A tryptophan sits on one of the target's helices, with phenylalanines, a tyrosine and a valine for company. Around that greasy patch run loops and helices dotted with acidic side chains. The protein is a putative gamma-glutamylcyclotransferase from Actinocorallia, and the binder was a nanobody of 120 residues.

Target sequence: MPDLFVYGTLRFPEILEALLGRVPRLSPASADGWRVAALPGLAYPGLVRAEGRAEGLVVEGLAEAELEILHAYEDDDYTVETVPLTDGRRALAYVWRHAALPDAWDPAAFDVAAWVPVCVAFRAELPRDRAPREAG

Starting nanobody: QVQLQESGGGLVQPGGSLRLSCTASESPHRKFVMGWYRQISGKERELVARIEGRRYRTDYSDSVKGRFTITRDNTKNTVYLQMNSLKRGDTAVYYCNAGRMANFQLLRIWGQGTQVTVSS

Here is the predicted structure of the unmutated complex.
């Protein structure tokens, strides 16, 4: 399964726990040619092309079902792209599809505690994986 | 704001079928987990079925599993509930629901409901 580069709300272990029921292995990572942008009217950020370096983490060891949960969480406002990291790794990343602000998004200013219950509620309302059919 | 329009309710005999539709007023809509809830007279509103917009994964209450099928057409912003083998206990007002994440809240939108009556 591919690694995932996270730079926004998914960089927080509390959010990963709320969505996945566990905290996967995280390691620091950066991507040149990108920035983590503030977005108009939104509390969460987007990854956009720019001169500079985006700082984040790599999430390792995601199962296919876990990656599908994260794809549903990010939805279609982001595209999934493979991004080369400064340490030579390549990872999937959620790239913002729309206009972004010139301002950088500040992860230290994000209210993780307020976001956690929203993620818990989202995950609880997301349909579960289809169970195998029972034998006759 | 997103508005939901239900249709397809009515009177049907036990063992019969109905198909409910729910159309959202705005285009984009893999962001929404959509579904159907029902309120049987004198009871709390309960989940019937739900479907997410990316992989169309589904969830059903035990009472309808195997009889009801939820499907989704994102190009029409519409979800459908095919209700087969209807029983008198399925008589209820059926509500469409859509939910999505927004800034620090789970935004929830309800339709006005459509009556399904199973009676001979």
């Amino acid at each position: 399964m591919p690694d995932l580069f996270v730079y926004g709300t998914l960089r927080f272990p509390e959010i990963l726990e709320a969505l996945l029921g566990r905290v996967p292995r995280l390691s620091p990572a950066s991507a040149d040619g990108w920035r983590v942008a503030a977005l108009p009217g939104l509390a969460y950020p987007g990854l956009v092309r720019a001169e500079g370096r985006a700082e984040g983490l790599v999430v390792e060891g995601l199962a296919e079902a876990e990656l599908e949960i994260l794809h549903a969480y990010e939805d279609d406002d982001y595209t999934v792209e493979t991004v080369p990291l400064t340490d030579g790794r390549r990872a999937l990343a959620y790239v913002w599809r729309h206009a972004a602000l010139p301002d950088a998004w500040d992860p230290a200013a994000f209210d993780v505690a307020a976001w956690v219950p929203v993620c818990v509620a989202f995950r609880a309302e997301l349909p579960r994986d289809r169970a195998p059919r029972e034998a006759g | 704001q997103v508005q939901l329009q239900e249709s397809g309710g009515g009177l049907v005999q036990p063992g019969g079928s109905l198909r409910l539709s729910c159309t959202a007023s705005e285009s984009p809509h893999r962001k929404f987990v959509m579904g159907w809830y029902r309120q049987i007279s004198g009871k709390e509103r309960e989940l019937v079925a739900r479907i997410e917009g990316r992989r169309y994964r589904t969830d059903y209450s035990d009472s309808v599993k195997g009889r009801f099928t939820i499907t989704r057409d994102n190009t029409k912003n519409t979800v459908y509930l095919q209700m087969n083998s209807l029983k008198r206990g399925d008589t209820a007002v059926y509500y469409c629901n859509a939910g999505r994440m927004a800034n620090f809240q789970l935004l929830r939108i309800w339709g006005q409901g459509t009556q399904v009556t199973v009676s001979s």

Every structure and binding outcome here came out of a model, and none was measured. Residues are numbered sequentially along each chain, not by an antibody scheme.

In the starting model, the nanobody's third binding loop, CDR3, laid Met101 and Phe104 against the target's Trp115 and its neighbours. CDR1 faced the target's Asp75 to Asp77, while CDR2 stretched from Glu68 to the loop around Pro127. In each round, a script edited the best design so far, the incumbent, and the variant was compared with it.

## Round 1: Arg30His + Phe32Tyr

With Arg30His + Phe32Tyr in CDR1, predicted affinity slipped. Arg30 had rested against the target's Asp76, and Phe32 had only grazed Asp75. The variant could not be placed reliably, so its contacts are unknown. Histidine is shorter than arginine and mostly uncharged, which may suit an acidic loop less well, but tyrosine's added hydroxyl could also have been responsible.

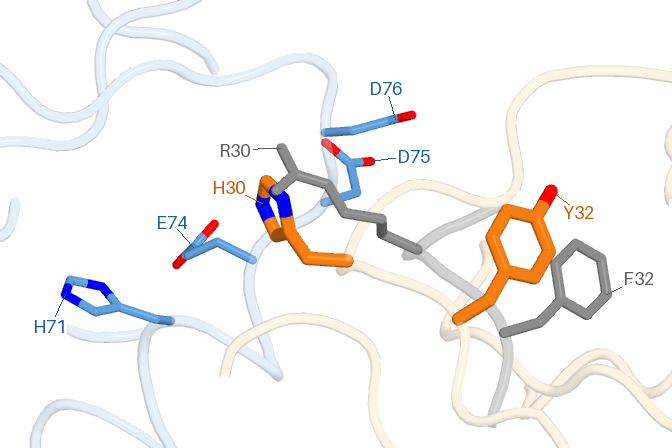
Arg30His + Phe32Tyr near the target's Asp75 and Asp76, with old side chains in gray, new ones in orange and target residues in blue. Each close-up shows one of several predicted models, with close polar atoms joined by dashes; some don't hold up in repeat predictions, and the text doesn't count them.

## Round 2: Met101Ile + Phe104Gly

Met101Ile + Phe104Gly made for a far worse binder in the model. In CDR3, Met101 had nestled among the target's Tyr73, Trp115, Val118, Cys119 and Phe122, while Phe104 covered Ala43, Phe110, Asp111, Ala114 and Trp115. No dependable pose emerged. Glycine has no side chain to cover that surface, and isoleucine branches close to the backbone, so either edit might have spoiled the fit.

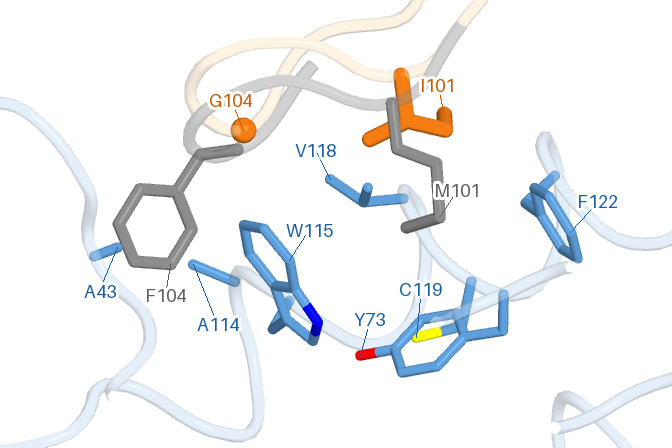
Met101Ile + Phe104Gly beside the target's Tyr73, Trp115, Val118 and Phe122.

## Round 3: Arg57Ser + Phe104Gly

Once Arg57Ser + Phe104Gly was made, the nanobody was expected to grip far more loosely than the incumbent. Arg57, in CDR2, had lain against the target's Asp129, and serine gave up both its reach and its charge. The binding position was again uncertain. Glycine at 104 was common to this round and the previous one, which cast suspicion on it without isolating it.

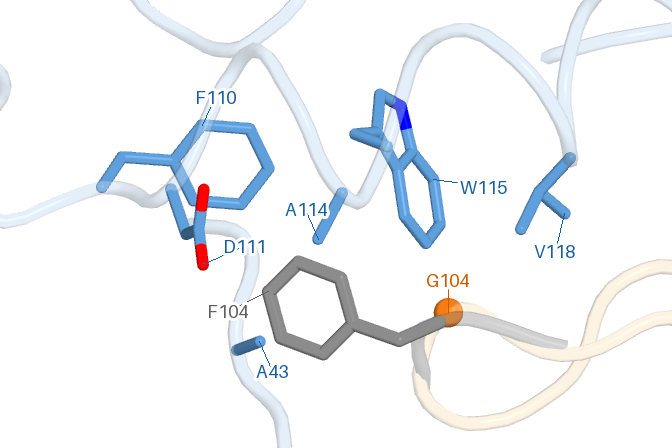
Phe104Gly, with the variant laid onto the earlier design's pose, near the target's Ala43, Phe110 and Trp115.

## Round 4: Arg57Ile + Gln105Leu

Computed affinity fell steeply with Arg57Ile + Gln105Leu. Arg57 had met the target's Asp129, and Gln105 in CDR3 had just brushed Val118. Both edits swapped a polar side chain for a greasy one, which helps mainly when the new group gets buried. With no trustworthy pose, the contacts could not explain the drop.

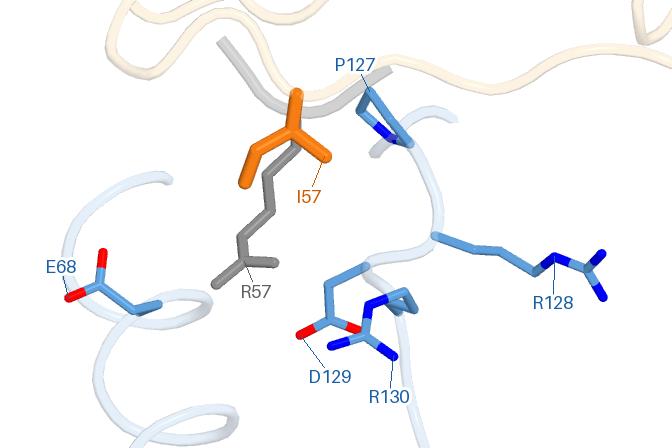
Arg57Ile by the target's Pro127, Arg128 and Asp129.

## Round 5: Arg30Lys + Arg54His

Against the target, Arg30Lys + Arg54His gave a weaker predicted binder. Lys30 kept the positive charge in CDR1 and leaned on the target's Asp76 as arginine had. In CDR2, Arg54 had packed against the target's His71, whereas the shorter His54 found no lasting partner. That makes position 54 the likelier source of the loss.

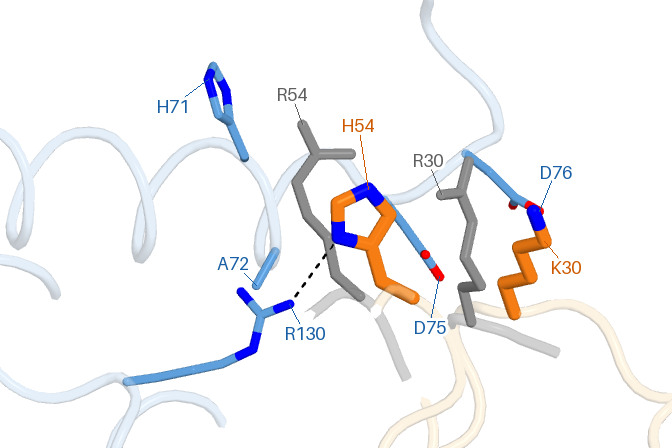
Arg30Lys + Arg54His near the target's His71, Asp75 and Asp76.

## Round 6: Asn103Gln + Phe104Gly

After Asn103Gln + Phe104Gly, the modelled grip was much looser than the incumbent's. Asn103, in CDR3, had hydrogen-bonded to the backbone of the target's Gly41 and Ala43 and lain against Leu42. Glutamine carries the same amide one carbon farther out, perhaps too far for those bonds, though the pose was too uncertain to tell. As in rounds 2 and 3, removing the neighbouring Phe104 ring accompanied a large loss.

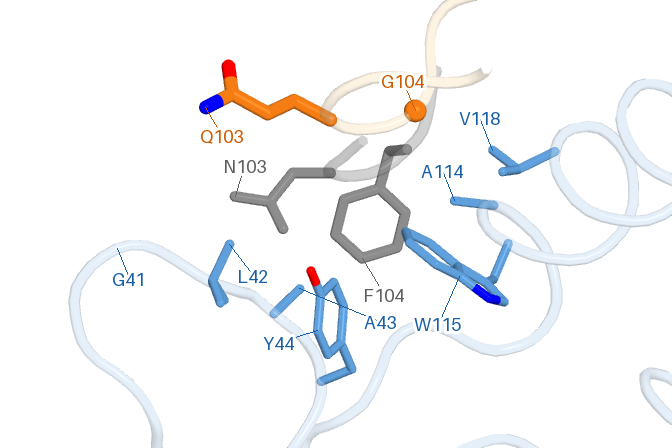
Asn103Gln + Phe104Gly by the target's Gly41, Leu42, Ala43 and Trp115.

## Round 7: Lys31Phe + Val33Ile

With Lys31Phe + Val33Ile in CDR1, predicted affinity climbed. Lys31 had formed a salt bridge with the target's Asp77 and a backbone hydrogen bond to Asp75, yet Phe31 held no consistent contact. Val33 had touched the target's Leu126 and Pro127, and Ile33 kept only Pro127.

Between them, the unedited Phe32 now settled against the target's Phe122 and Glu125. Elsewhere, the nanobody's Asp59 lost its salt bridge to Arg128, Met101 left Cys119, and Leu106 left Glu125. A plausible reading is that CDR1 shifted and the new aromatic packing outweighed these losses, though neither edit can take the credit alone. Both were carried forward in the new incumbent.

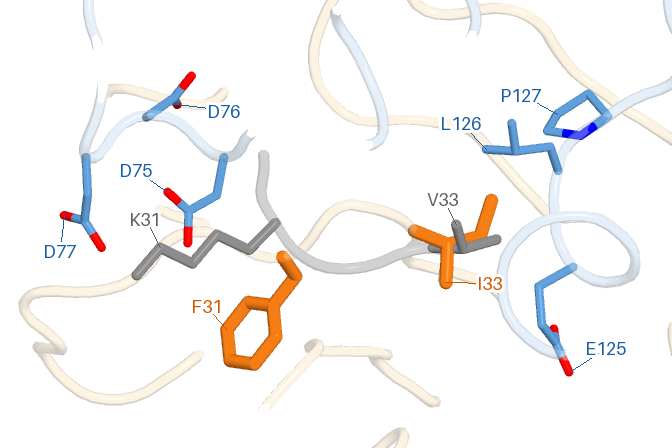
Lys31Phe + Val33Ile with the target's Asp75, Asp77, Leu126 and Pro127.

## Round 8: Arg57Gln + Asn103Arg

Arg57Gln + Asn103Arg produced a much poorer binder in the prediction. Arg57 had by now been lying against the target's Pro127 and Arg128, and Gln57 retained Pro127. Arg103 still hydrogen-bonded to the backbone of Gly41, but lost asparagine's bond to Ala43 and its packing on Leu42 and Ala43. A small amide probably fits that target loop more closely than a long, charged side chain does.

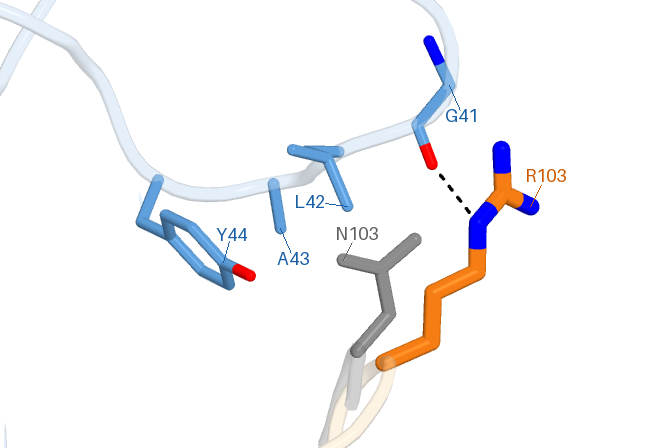
Asn103Arg beside the target's Gly41, Leu42, Ala43 and Tyr44.

## Round 9: Pro28Gly + Arg54Pro

Once Pro28Gly + Arg54Pro was in place, the nanobody was predicted to hold on less tightly than the incumbent. Pro28, in CDR1, had merely skimmed the target's Asp77, and Gly28 made no regular contact. Arg54 had been packing on His71 and hydrogen-bonding to the backbone of the target's His71, Asp75 and Tyr78. Proline cannot donate such bonds and only rested on Asp75. Their loss probably mattered, although both edits also altered backbone flexibility.

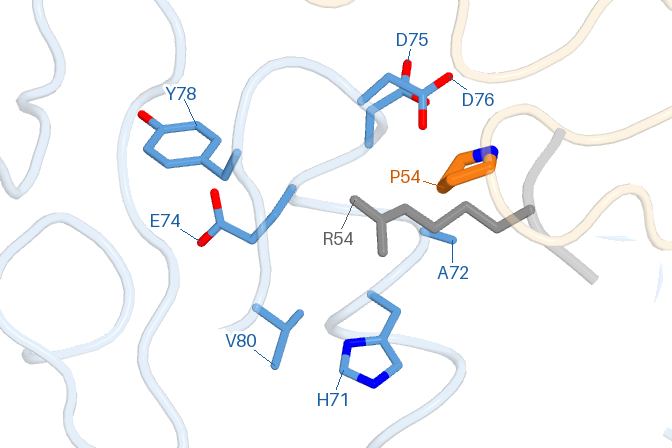
Arg54Pro near the target's His71, Asp75 and Tyr78.

## Round 10: Arg50Lys + Phe104Ile

With Arg50Lys + Phe104Ile, computed affinity was roughly preserved. In CDR2, Lys50 kept arginine's hydrogen bond to the backbone of the target's Glu125 but no longer packed against it. Ile104 retained only Trp115 from phenylalanine's broad footprint.

Meanwhile, the nanobody's Arg30 and Arg54 gained salt bridges to Asp75 and Glu68 respectively, and Phe32 reached Leu126. These may have compensated, and isoleucine, unlike glycine, still offered Trp115 a hydrophobic partner. The edits were not kept.

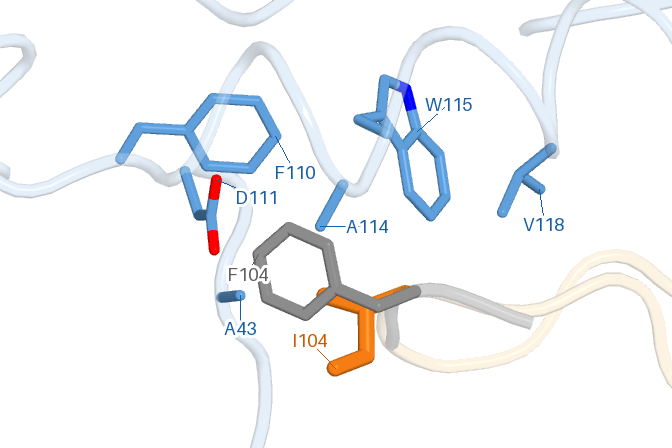
Phe104Ile against the target's Ala43, Phe110, Ala114 and Trp115.

## Round 11: Phe32Asp + Arg50Lys

Phe32Asp + Arg50Lys made for a worse binder, as modelled. Asp32 still touched the target's Phe122 but lost Glu125, and the nanobody's Leu106 came away from Phe122. Lys50 kept its backbone bond, added a salt bridge with Glu125 and touched Pro127, while the nanobody's Asp59 regained its bridge to Arg128.

Since Lys50 had also appeared in the neutral round 10, aspartate is the stronger suspect. A carboxylate is a poor substitute for a ring beside an aromatic residue and an acid.

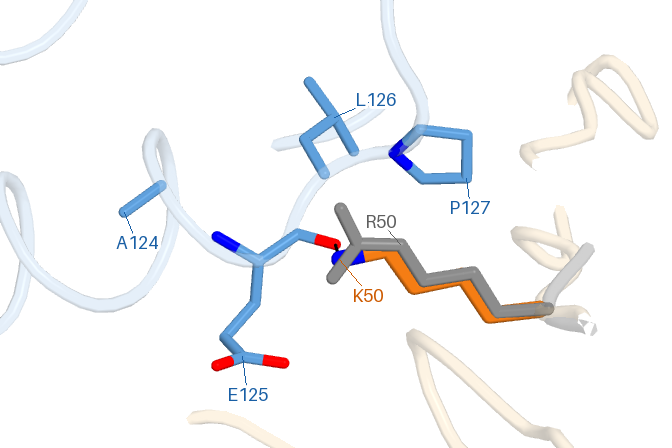
Arg50Lys by the target's Ala124, Glu125 and Pro127.

## Round 12: Glu52Asp + Arg55Glu

After Glu52Asp + Arg55Glu in CDR2, the expected grip was about as tight as the incumbent's. Asp52 lay against the target's Pro127 just as glutamate had. Arg55 had been in only slight contact with the target's Glu68, and Glu55 packed against it, bringing like charges together. A new backbone hydrogen bond to the target's Arg130, and contact between the nanobody's His29 and Asp77, may have offset the repulsion. The incumbent stayed.

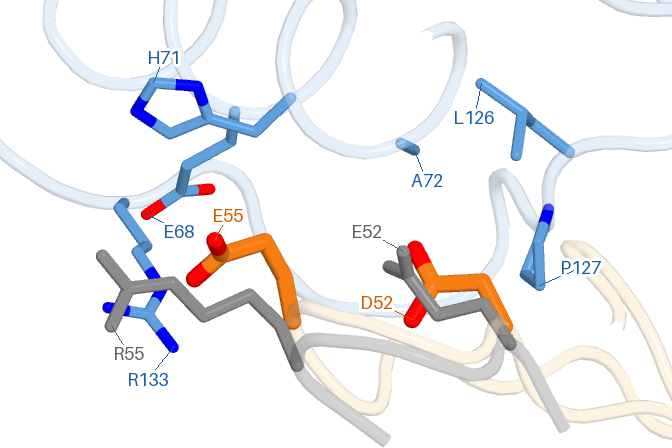
Glu52Asp + Arg55Glu near the target's Glu68, His71 and Pro127.

## Round 13: Phe104Ile + Arg108Phe

Predicted affinity dropped sharply with Phe104Ile + Arg108Phe in CDR3. Ile104 again kept only the target's Trp115, and neighbouring Asn103 lost its packing on Ala43. Arg108 had formed a salt bridge with the target's Glu125, which Phe108 could merely lean against. Because Ile104 had been tolerated in round 10, the missing charge pair is the more likely cause, perhaps compounded by thinner packing at 104.

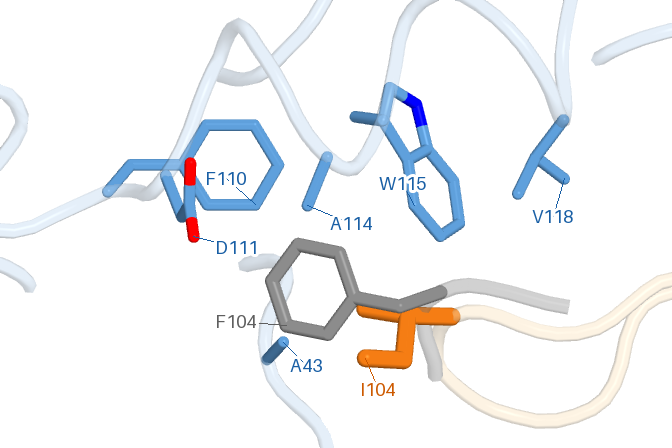
Phe104Ile with the target's Ala43, Phe110, Trp115 and Val118.

## Round 14: Phe32Leu + Arg54Ala

Phe32Leu + Arg54Ala yielded a far weaker computed binder. Leu32 kept the target's Phe122 but traded Glu125 for Asp75, and the nanobody's Leu106 slid off Phe122. Ala54 only touched Asp75, giving up arginine's backbone hydrogen bonds and its packing on His71. A new salt bridge from the nanobody's Arg30 to Asp75 was evidently not enough. Both positions had changed in earlier losing variants, so the blame could be shared.

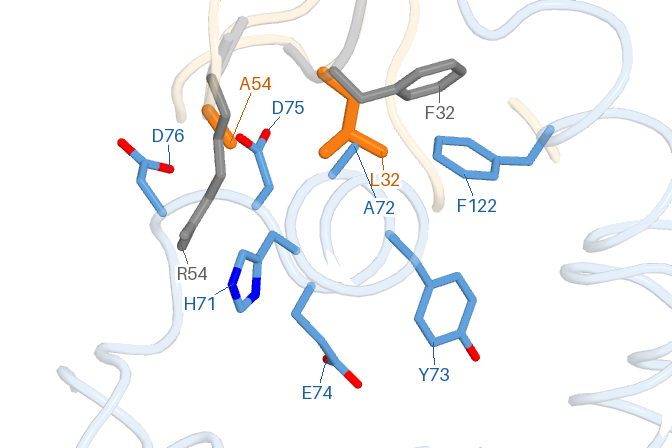
Phe32Leu + Arg54Ala near the target's His71, Asp75 and Phe122.

## Round 15: Arg57Ser + Met101Leu

Once Arg57Ser + Met101Leu was made, the nanobody was predicted to grip more tightly than the incumbent. Ser57 kept the target's Pro127 and dropped Arg128, ending a contact between positive side chains. Leu101 held on to Tyr73, Trp115 and Phe122 but not Val118. The nanobody's Arg54 gained a salt bridge to Glu68 and Arg55 packed against that same residue, while Leu106 left Phe122.

Less repulsion might explain the gain, as might leucine being less flexible than methionine, but the edits were not separated. The result also suggests that Ser57 was not the main problem in round 3. Both edits were kept.

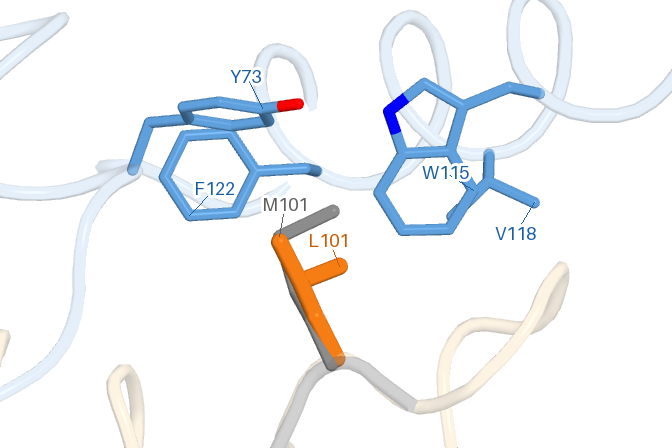
Met101Leu among the target's Tyr73, Trp115, Val118 and Phe122.

## What the target wants

The best design overall carried Lys31Phe + Val33Ile + Arg57Ser + Met101Leu. It was predicted to bind far better than the starting nanobody, and its interface was modelled with confidence.

Final nanobody: QVQLQESGGGLVQPGGSLRLSCTASESPHRFFIMGWYRQISGKERELVARIEGRRYSTDYSDSVKGRFTITRDNTKNTVYLQMNSLKRGDTAVYYCNAGRLANFQLLRIWGQGTQVTVSS

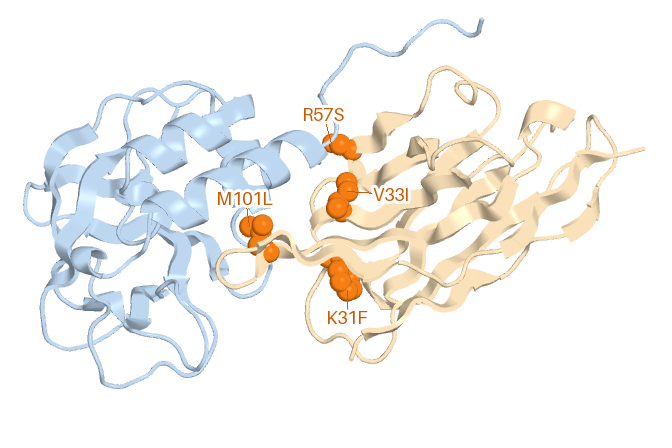
The final complex, with the target in pale blue, the nanobody in pale orange and side chains that differ from the start as orange spheres.

The predictions favor hydrophobic side chains over the target's aromatic patch: leucine at nanobody position 101 against Tyr73, Trp115 and Phe122, phenylalanine at 104 across Phe110 and Trp115, and phenylalanine at 32 against Phe122 and Leu126. Isoleucine at 104 was tolerated in one pairing. Beside the patch, they favor a compact asparagine at 103 to bond with the backbone of Gly41 and Ala43.

Around the edge, they favor arginine at 54, facing the target's His71 and Glu68, and at 108, facing Glu125, with a positive residue at 50 as well. Charge was not needed everywhere, since the best design did without it at 31 and 57 and set isoleucine 33 and serine 57 against Pro127.

Because edits always came in pairs, the warnings are inferences. The predictions argue against glycine at 104, longer side chains at 103, replacing Phe32 or Arg54, and giving up the positive charge at 108.